# Designing a minibinder for a Streptomyces transcriptional regulator

The target is a helix-turn-helix transcriptional regulator from Streptomyces.

Target sequence: MRRPHRPVPHIRPARLRDLRRSHSLTRDALAELLGCSRSTISTWETRPCLPRPRHLDRLTEIFRVPAAELVEPQGDPQTLKHARKLAGLRQEDIATVLQVKPSTYADFENGRQRVPPRWLPLLAEALQRSETELLSYRPYSRQA

Starting binder sequence: MRYRNYPPGLALWVYLRQEEREAAAQGRKLTLEELERYARRYYEEYRKYFSSGKGLRLFYKVLRIFARRVRQ

Here is the predicted structure of the unmutated complex.
Amino acid sequence: MRRPHRPVPHIRPARLRDLRRSHSLTRDALAELLGCSRSTISTWETRPCLPRPRHLDRLTEIFRVPAAELVEPQGDPQTLKHARKLAGLRQEDIATVLQVKPSTYADFENGRQRVPPRWLPLLAEALQRSETELLSYRPYSRQA
Amino acid sequence: MRYRNYPPGLALWVYLRQEEREAAAQGRKLTLEELERYARRYYEEYRKYFSSGKGLRLFYKVLRIFARRVRQ
């Protein structure tokens, strides 16, 4: 099952809206400060898109926050493979850390084997994810 | 904490990740010297899990993987 989440950087819509409101700015006023349209602000506050760099720079200046507060730099992983890559590990590496055969780990990633319940805590620690996140990944969510 | 139920390789991995997060909170990356020092401290405290030849090889494999990942 595919989710609308993307593994690419995007603005945090709710955070932008909260910052704008806390600074007593309307969407029109913020648009004027940025030199863009009100509809552009509305899009950023409703959809996870990535504003141009010059707009992100201006937002950080206006709200006095780092870009990391406005942007999810790499979206949420949707697969075990993506989570492993975000952790900077090769299949061989995570197999070594978990003390399992590389083929056993590869079967978890390609969906050939369901991840046994006893492995979920170990994978969560190795990947720095929650067990709930791991259970939501494709193709593992189909086996729930 | 669940580190006592972890395989020795994972327990070491989790420990080093915690030191990495603490350095990052200070705006720093772990140096290779720091990594070696932390790993040595862990080894001395938990020698029994790494005292065999196979155990020692596991220890150095995990350390090498961690060092490579941090440098990227």

All structures here are computer models, and every effect on binding is predicted from them rather than measured.

## The binder's first helix and the loop before it

Are the binder changes W13->F, A24->R and F66->Y together expected to enhance or reduce affinity?

They are expected to enhance it, so this mutant replaces the starting design as the reference, the best design so far. In helix 1, binder F13 keeps the tryptophan's contacts with target L89 and V97 and adds A126. Positions 24 and 66 make no lasting contact before or after. The binder also shifts, moving its Y6 from target E125 toward W119 and P121. The smaller ring may suit this nonpolar patch better, but no single change can take the credit.

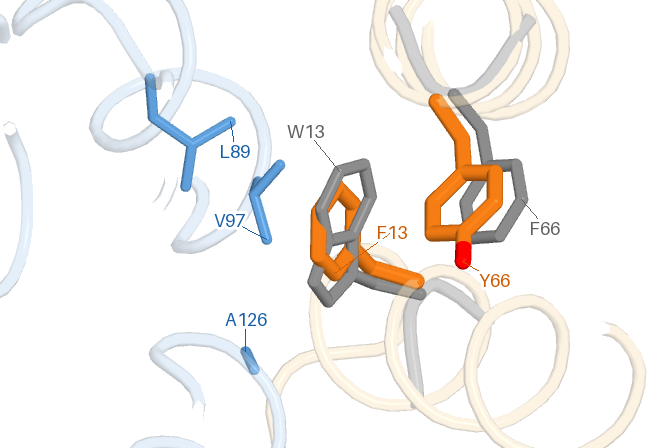
W13->F and F66->Y are shown with target L89, V97 and A126, with old side chains in gray, new ones in orange and target residues in blue. These views use one predicted model apiece and draw its polar contacts as dashes; the text goes by what most predictions agree on, which may be fewer bonds.

Is predicted binding gained or reduced with P8->R, L10->V and V62->D?

It is greatly reduced, and the model cannot place the mutant reliably. In the reference, binder L10 rests against target V97, L98, L122 and L123, and its backbone hydrogen-bonds to that of V97. Binder V62, in helix 4, also touches V97, while P8 only grazes target Q99. A shorter side chain at 10 and a charge beside V97 could each disturb this hydrophobic contact.

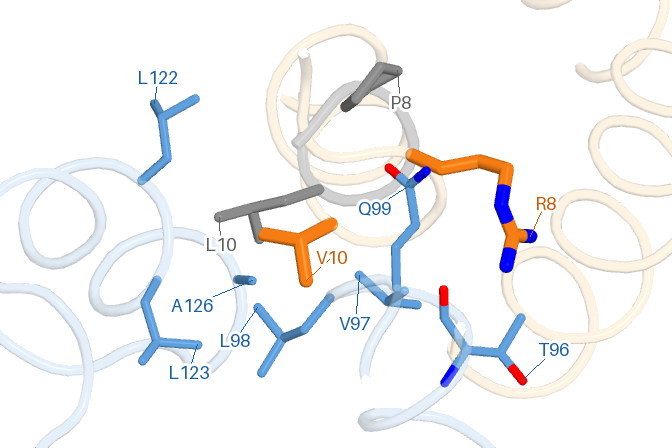
L10->V and P8->R are shown with target V97, L98, Q99 and L122.

Could you tell me whether the mutant with P7->E, P8->S and L10->F is predicted to lose or gain affinity relative to the reference?

It is predicted to lose a great deal, and no trustworthy bound arrangement emerges. Binder P7, in the loop before helix 1, normally lies against target L98 and W119, an unpromising place for a carboxylate. Phenylalanine may be too bulky for the leucine's site, and removing both prolines may loosen the chain. These effects cannot be separated here.

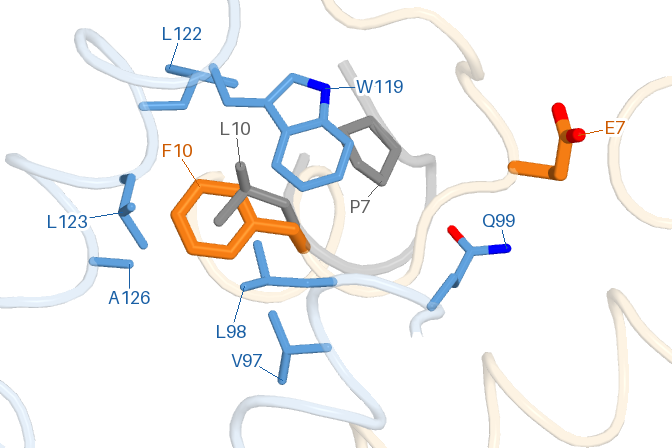
L10->F and P7->E are shown with target V97, L98, W119 and L122.

My colleague thinks the mutant with G9->A, L10->K and Q72->K will bind more poorly than the reference. Do the predictions agree?

Yes, they point to much poorer binding, with no convincing model of the complex. In the reference, binder G9 hydrogen-bonds through its backbone to target Q99, and the terminal Q72 has no regular partner. The likeliest culprit is binder K10, which would bring a charge among the target's valine and leucines.

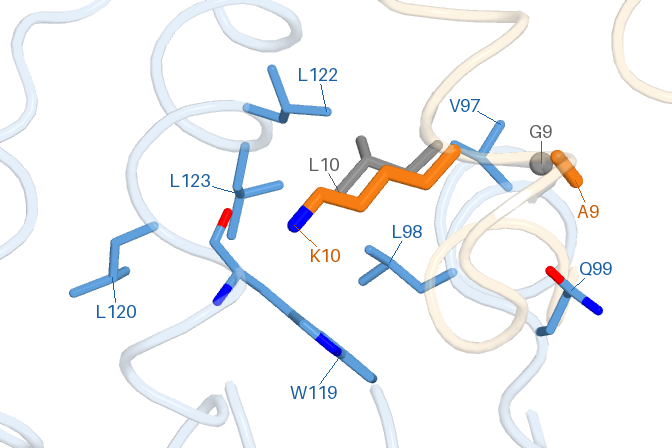
L10->K and G9->A are shown with target V97, L98, Q99 and L122.

Is complex formation predicted to be favored or disfavored by P7->L?

It is strongly disfavored. Binder P7 touches target L98 and W119, whereas L7 touches L98, Q99 and L122 and misses W119. The binder shifts, and its Y6 comes away from target W119, P121 and L122. Leucine is nonpolar too, so shape probably matters here, perhaps through keeping position 7 against the tryptophan.

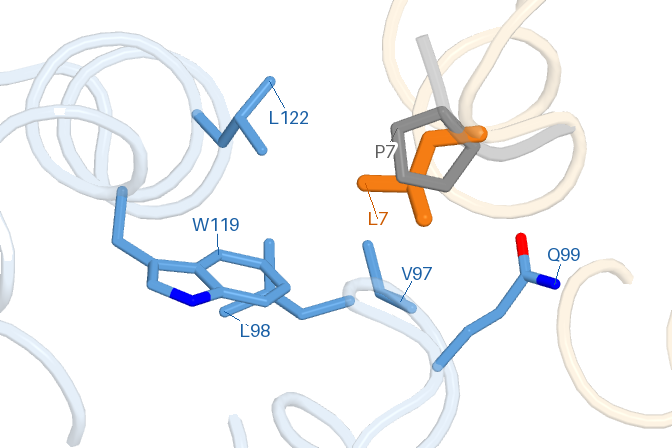
P7->L is shown with target L98, Q99, W119 and L122.

Should we expect R4->E, L10->A and V14->I to enhance or reduce affinity?

We should expect a large reduction. Binder A10 keeps the backbone hydrogen bond to target V97 but no longer reaches L98 or L123. Binder I14 retains the valine's contacts with target L122 and E125 but loses A126, and position 4 stays free of the target. Thinner hydrophobic packing is a plausible cause, which a new salt bridge from binder R17 to target E69 does not offset.

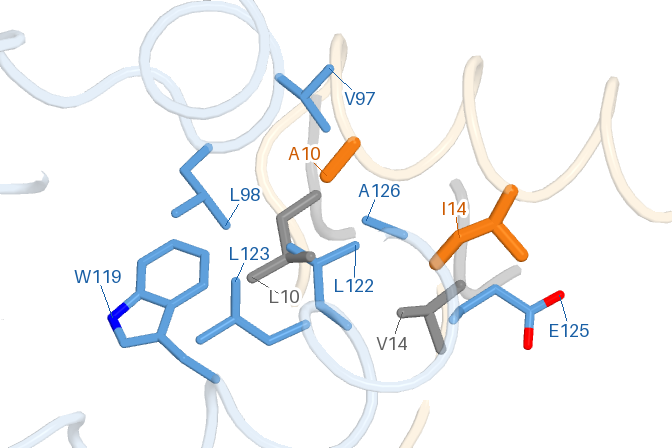
L10->A and V14->I are shown with target V97, L98, L122, L123 and A126.

Does the model gain or lose binding with L10->P alone?

Predicted binding drops sharply, and the mutant's position on the target becomes uncertain. Proline cannot match the leucine's reach toward target L98, L122 and L123. It also lacks a backbone NH and can distort a helix, which may endanger the hydrogen bond to target V97. This mutant shows that a change at binder position 10 can be enough to upset the modelled interface.

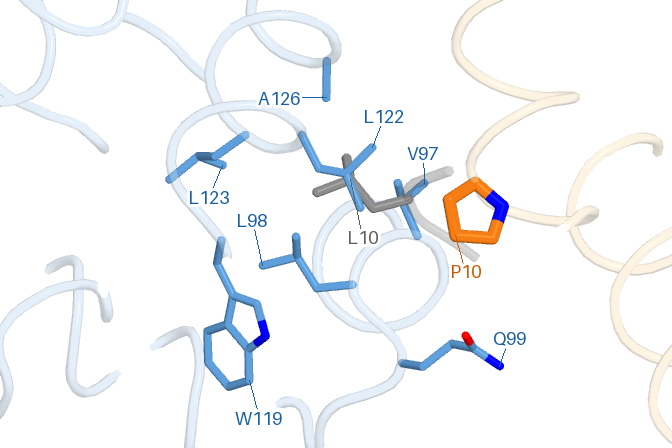
L10->P is shown with target V97, L98, L122 and L123.

Would you say the mutant with R4->K, V14->K and Q18->E gains or loses predicted affinity?

Neither, as it comes out about level, and the reference stays. Binder K14 gives up the valine's packing against target L122 and A126 but forms a salt bridge with E125. Binder E18 loses the glutamine's faint contact with E125, and position 4 still has no partner. The new charge pair may roughly compensate for the lost packing.

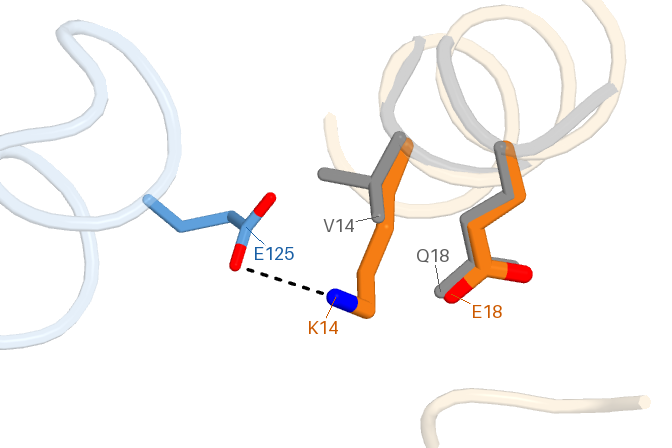
V14->K and Q18->E are shown with target E125.

Is it true, as my colleague suspects, that the E20->R mutant is predicted to bind more poorly than the reference?

Yes, and by a wide margin. Neither glutamate nor arginine at this position in binder helix 1 keeps in touch with the target, so the contacts do not explain the result.

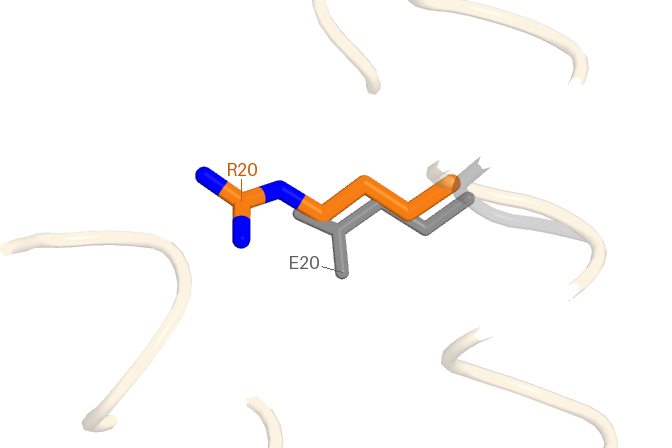
E20->R is shown, with no target residue near enough to draw.

## The binder's fourth helix and the contacts alongside it

Do F13->Y, L58->H and R69->L favor or disfavor the modelled complex?

They disfavor it, and the reference stands. Binder Y13 meets the same target residues as F13: L89, V97 and A126. In helix 4, H58 keeps the leucine's contact with target Q99 and adds a hydrogen bond to the backbone of T96. Binder L69 loses the arginine's hydrogen bond to the backbone of target A87, keeps L89 and adds G88. Added polarity at 13 or 58 might be costly, but the contacts single out no cause.

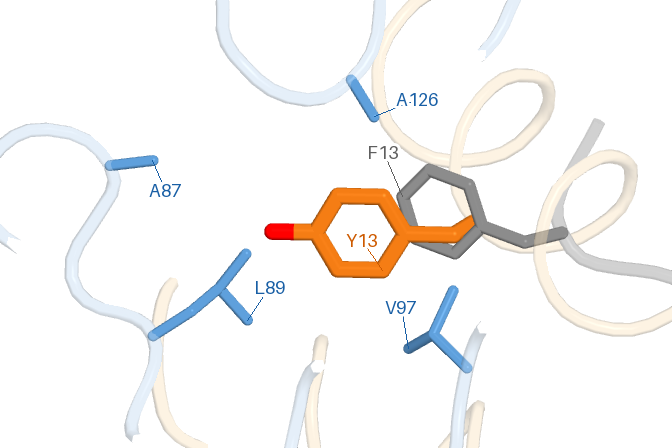
F13->Y is shown with target A87, L89, V97 and A126.

Is R69->I expected to be affinity-enhancing or affinity-reducing?

It is expected to be enhancing, and this mutant becomes the reference. Binder I69 gives up the hydrogen bond to target A87 and settles against G88 and L89. Binder R17 now bonds to the A87 backbone instead, and binder R68 gains contact with target R90. A nonpolar side chain seems to suit this target loop. Leucine made the same contacts at 69, so the previous loss may stem from its companion changes or from its different shape.

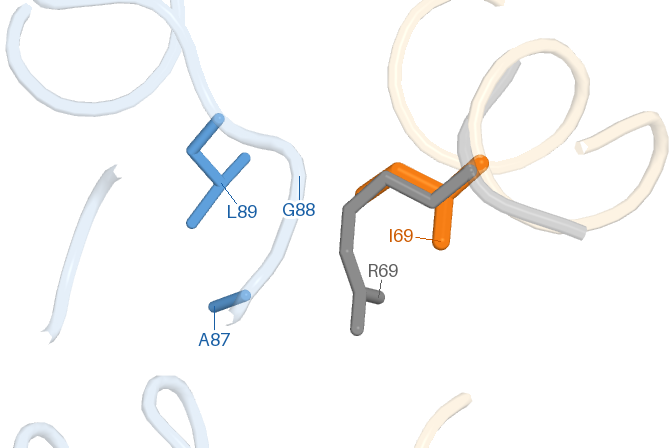
R69->I is shown with target A87, G88 and L89.

With P7->G, L10->K and G27->N, is computed binding gained or reduced?

It is heavily reduced, and the model finds no dependable placement. In this reference, binder P7 touches target L98, Q99 and W119, and binder L10 touches V97, L98 and L122. Glycine removes the first side chain and lysine puts a charge on the second, so both are suspects. Binder G27 sits in a loop with no stable target contact.

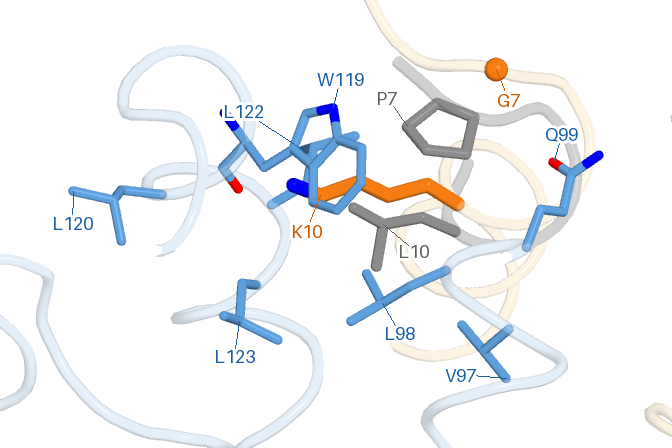
L10->K and P7->G are shown with target V97, L98, W119 and L122.

Please tell me, is the mutant with L10->A, Y66->F and I69->R predicted to lose or gain affinity?

A large loss is predicted. Binder A10 loses target L98 and, this time, the backbone hydrogen bond to V97. Binder R69 regains its bond to target A87 but leaves G88 and L89, while position 66 remains out of contact. The binder shifts, and its Y6 and P7 both leave target W119. Weaker packing at 10 and the reversal of the helpful change at 69 probably both contribute.

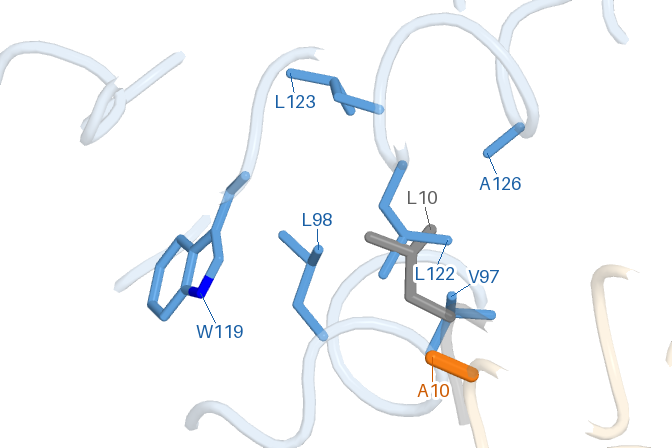
L10->A is shown with target V97, L98 and L122.

## Around target residues T96 to Q99

A colleague expects the mutant with P8->Q, G9->M and L58->S to bind more poorly than the reference. Does the model agree?

Yes, it predicts far weaker binding and cannot settle on a bound arrangement. In the reference, all three binder positions lie near target Q99: P8 brushes it, G9 hydrogen-bonds to it, and L58 rests on it and T96. Methionine may crowd the close approach at 9, and serine may leave a gap at 58, though neither is tested alone.

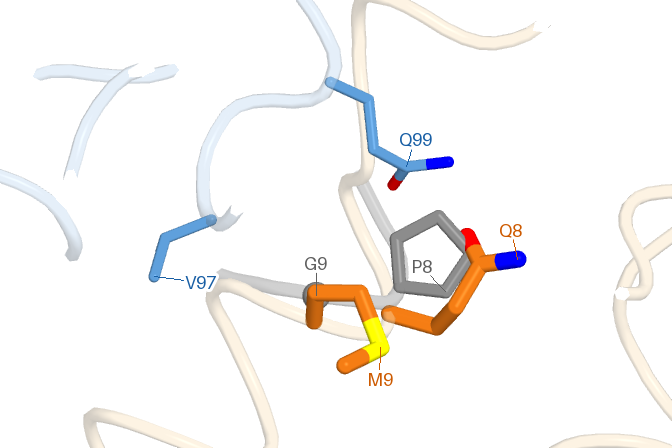
G9->M and P8->Q are shown with target V97 and Q99.

In the predictions, does P7->I favor or disfavor complex formation?

Neither, as formation is about the same, and the proline stays. Binder I7 preserves the proline's contacts with target L98, Q99 and W119, although binder Y6 loses W119 and L122. Unlike leucine, isoleucine branches close to the backbone, which may help it stand in for the compact ring against the tryptophan.

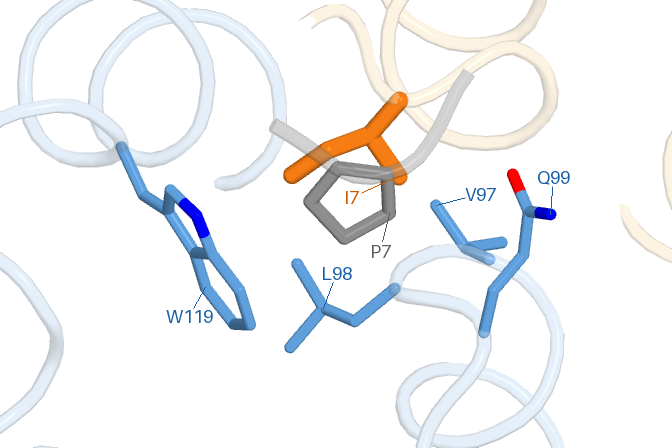
P7->I is shown with target L98, Q99 and W119.

Would K61->R be expected to raise or lower affinity?

It is expected to do neither, so the lysine is kept. Both side chains extend from binder helix 4 to lie against target T96, and arginine adds a hydrogen bond to it. That bond may bring little because water can satisfy the same polar groups.

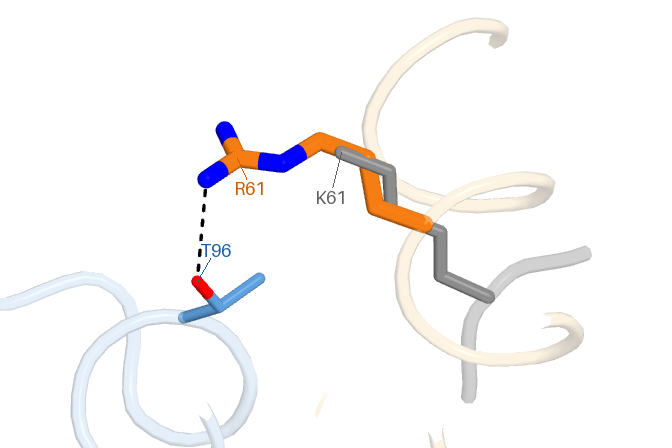
K61->R is shown with target T96.

Is binding predicted to be gained or reduced with G9->A, E19->K and Y43->K?

A gain is predicted, and this mutant becomes the reference. Binder A9 keeps the backbone hydrogen bond to target Q99 and adds packing against V97 and Q99. Positions 19 and 43, in binder helices 1 and 2, have no lasting target contact before or after. The added methyl may fill a small space and steady the helix, although the lysines could contribute indirectly. This also supports suspecting L10->K in the earlier mutant containing G9->A.

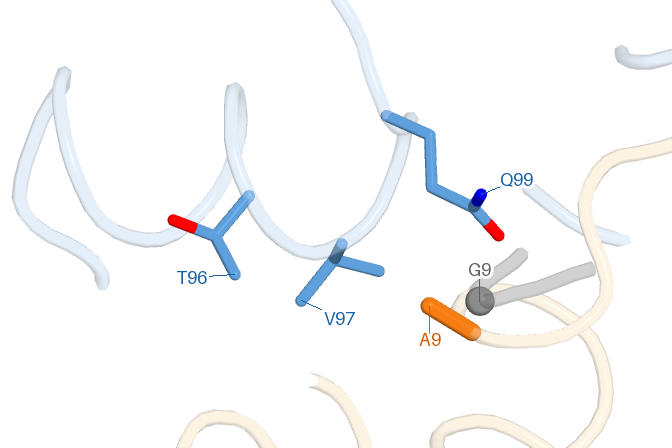
G9->A is shown with target T96, V97 and Q99.

Can you tell me whether the P7->S mutant loses or gains predicted affinity against the reference?

It loses a great deal, and the reference is unchanged. Binder S7 hydrogen-bonds to target Q99 and the backbone of V97, but abandons the proline's contacts with L98 and W119. Binder L10 also loses target L98, and binder F13 loses A126. The new polar bonds apparently cannot replace the nonpolar fit.

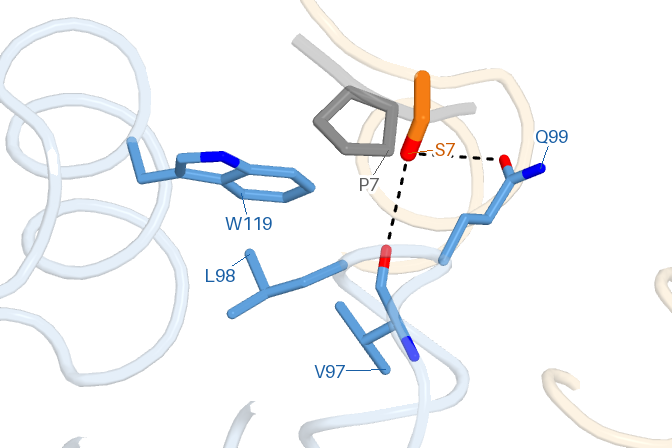
P7->S is shown with target V97, L98, Q99 and W119.

## What this target wants from a binder

The best design carries W13->F, A24->R, F66->Y, R69->I, G9->A, E19->K and Y43->K. It is predicted to bind far better than the start, and its interface is modelled with confidence.

Final binder sequence: MRYRNYPPALALFVYLRQKEREARAQGRKLTLEELERYARRYKEEYRKYFSSGKGLRLFYKVLRIYARIVRQ

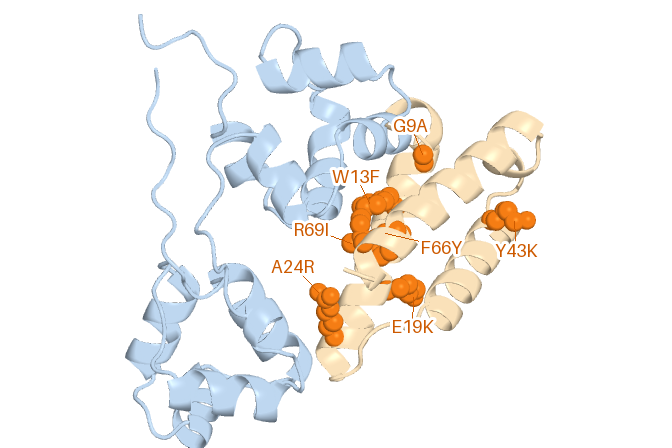
The final complex shows the target in pale blue and the binder in pale orange, with side chains that differ from the start as orange spheres.

The predictions favor a closely fitted nonpolar core. Binder position 10 does best as leucine, against target V97, L98 and L122, and every mutant replacing it fares much worse. Position 7 suits proline or isoleucine, both of which reach target W119. Alanine at 9 and phenylalanine at 13 fit beside target V97, though each arrives with other changes. Isoleucine at 69, against target L89, is favored over arginine on its own evidence.

The rim appears more flexible, accepting lysine or arginine at binder position 61, and valine or lysine at 14. In the final model, binder L58 and I65 cover target Q99, T96 and D93, while binder R21, R24 and R68 form salt bridges with target E125, E69 and D93, respectively. These contacts are not tested individually.

The predictions argue against leucine or serine at binder position 7, arginine at 20 and, less certainly, a large side chain at 9. Above all, they discourage putting charge in the core or trading its hydrophobic packing for extra hydrogen bonds.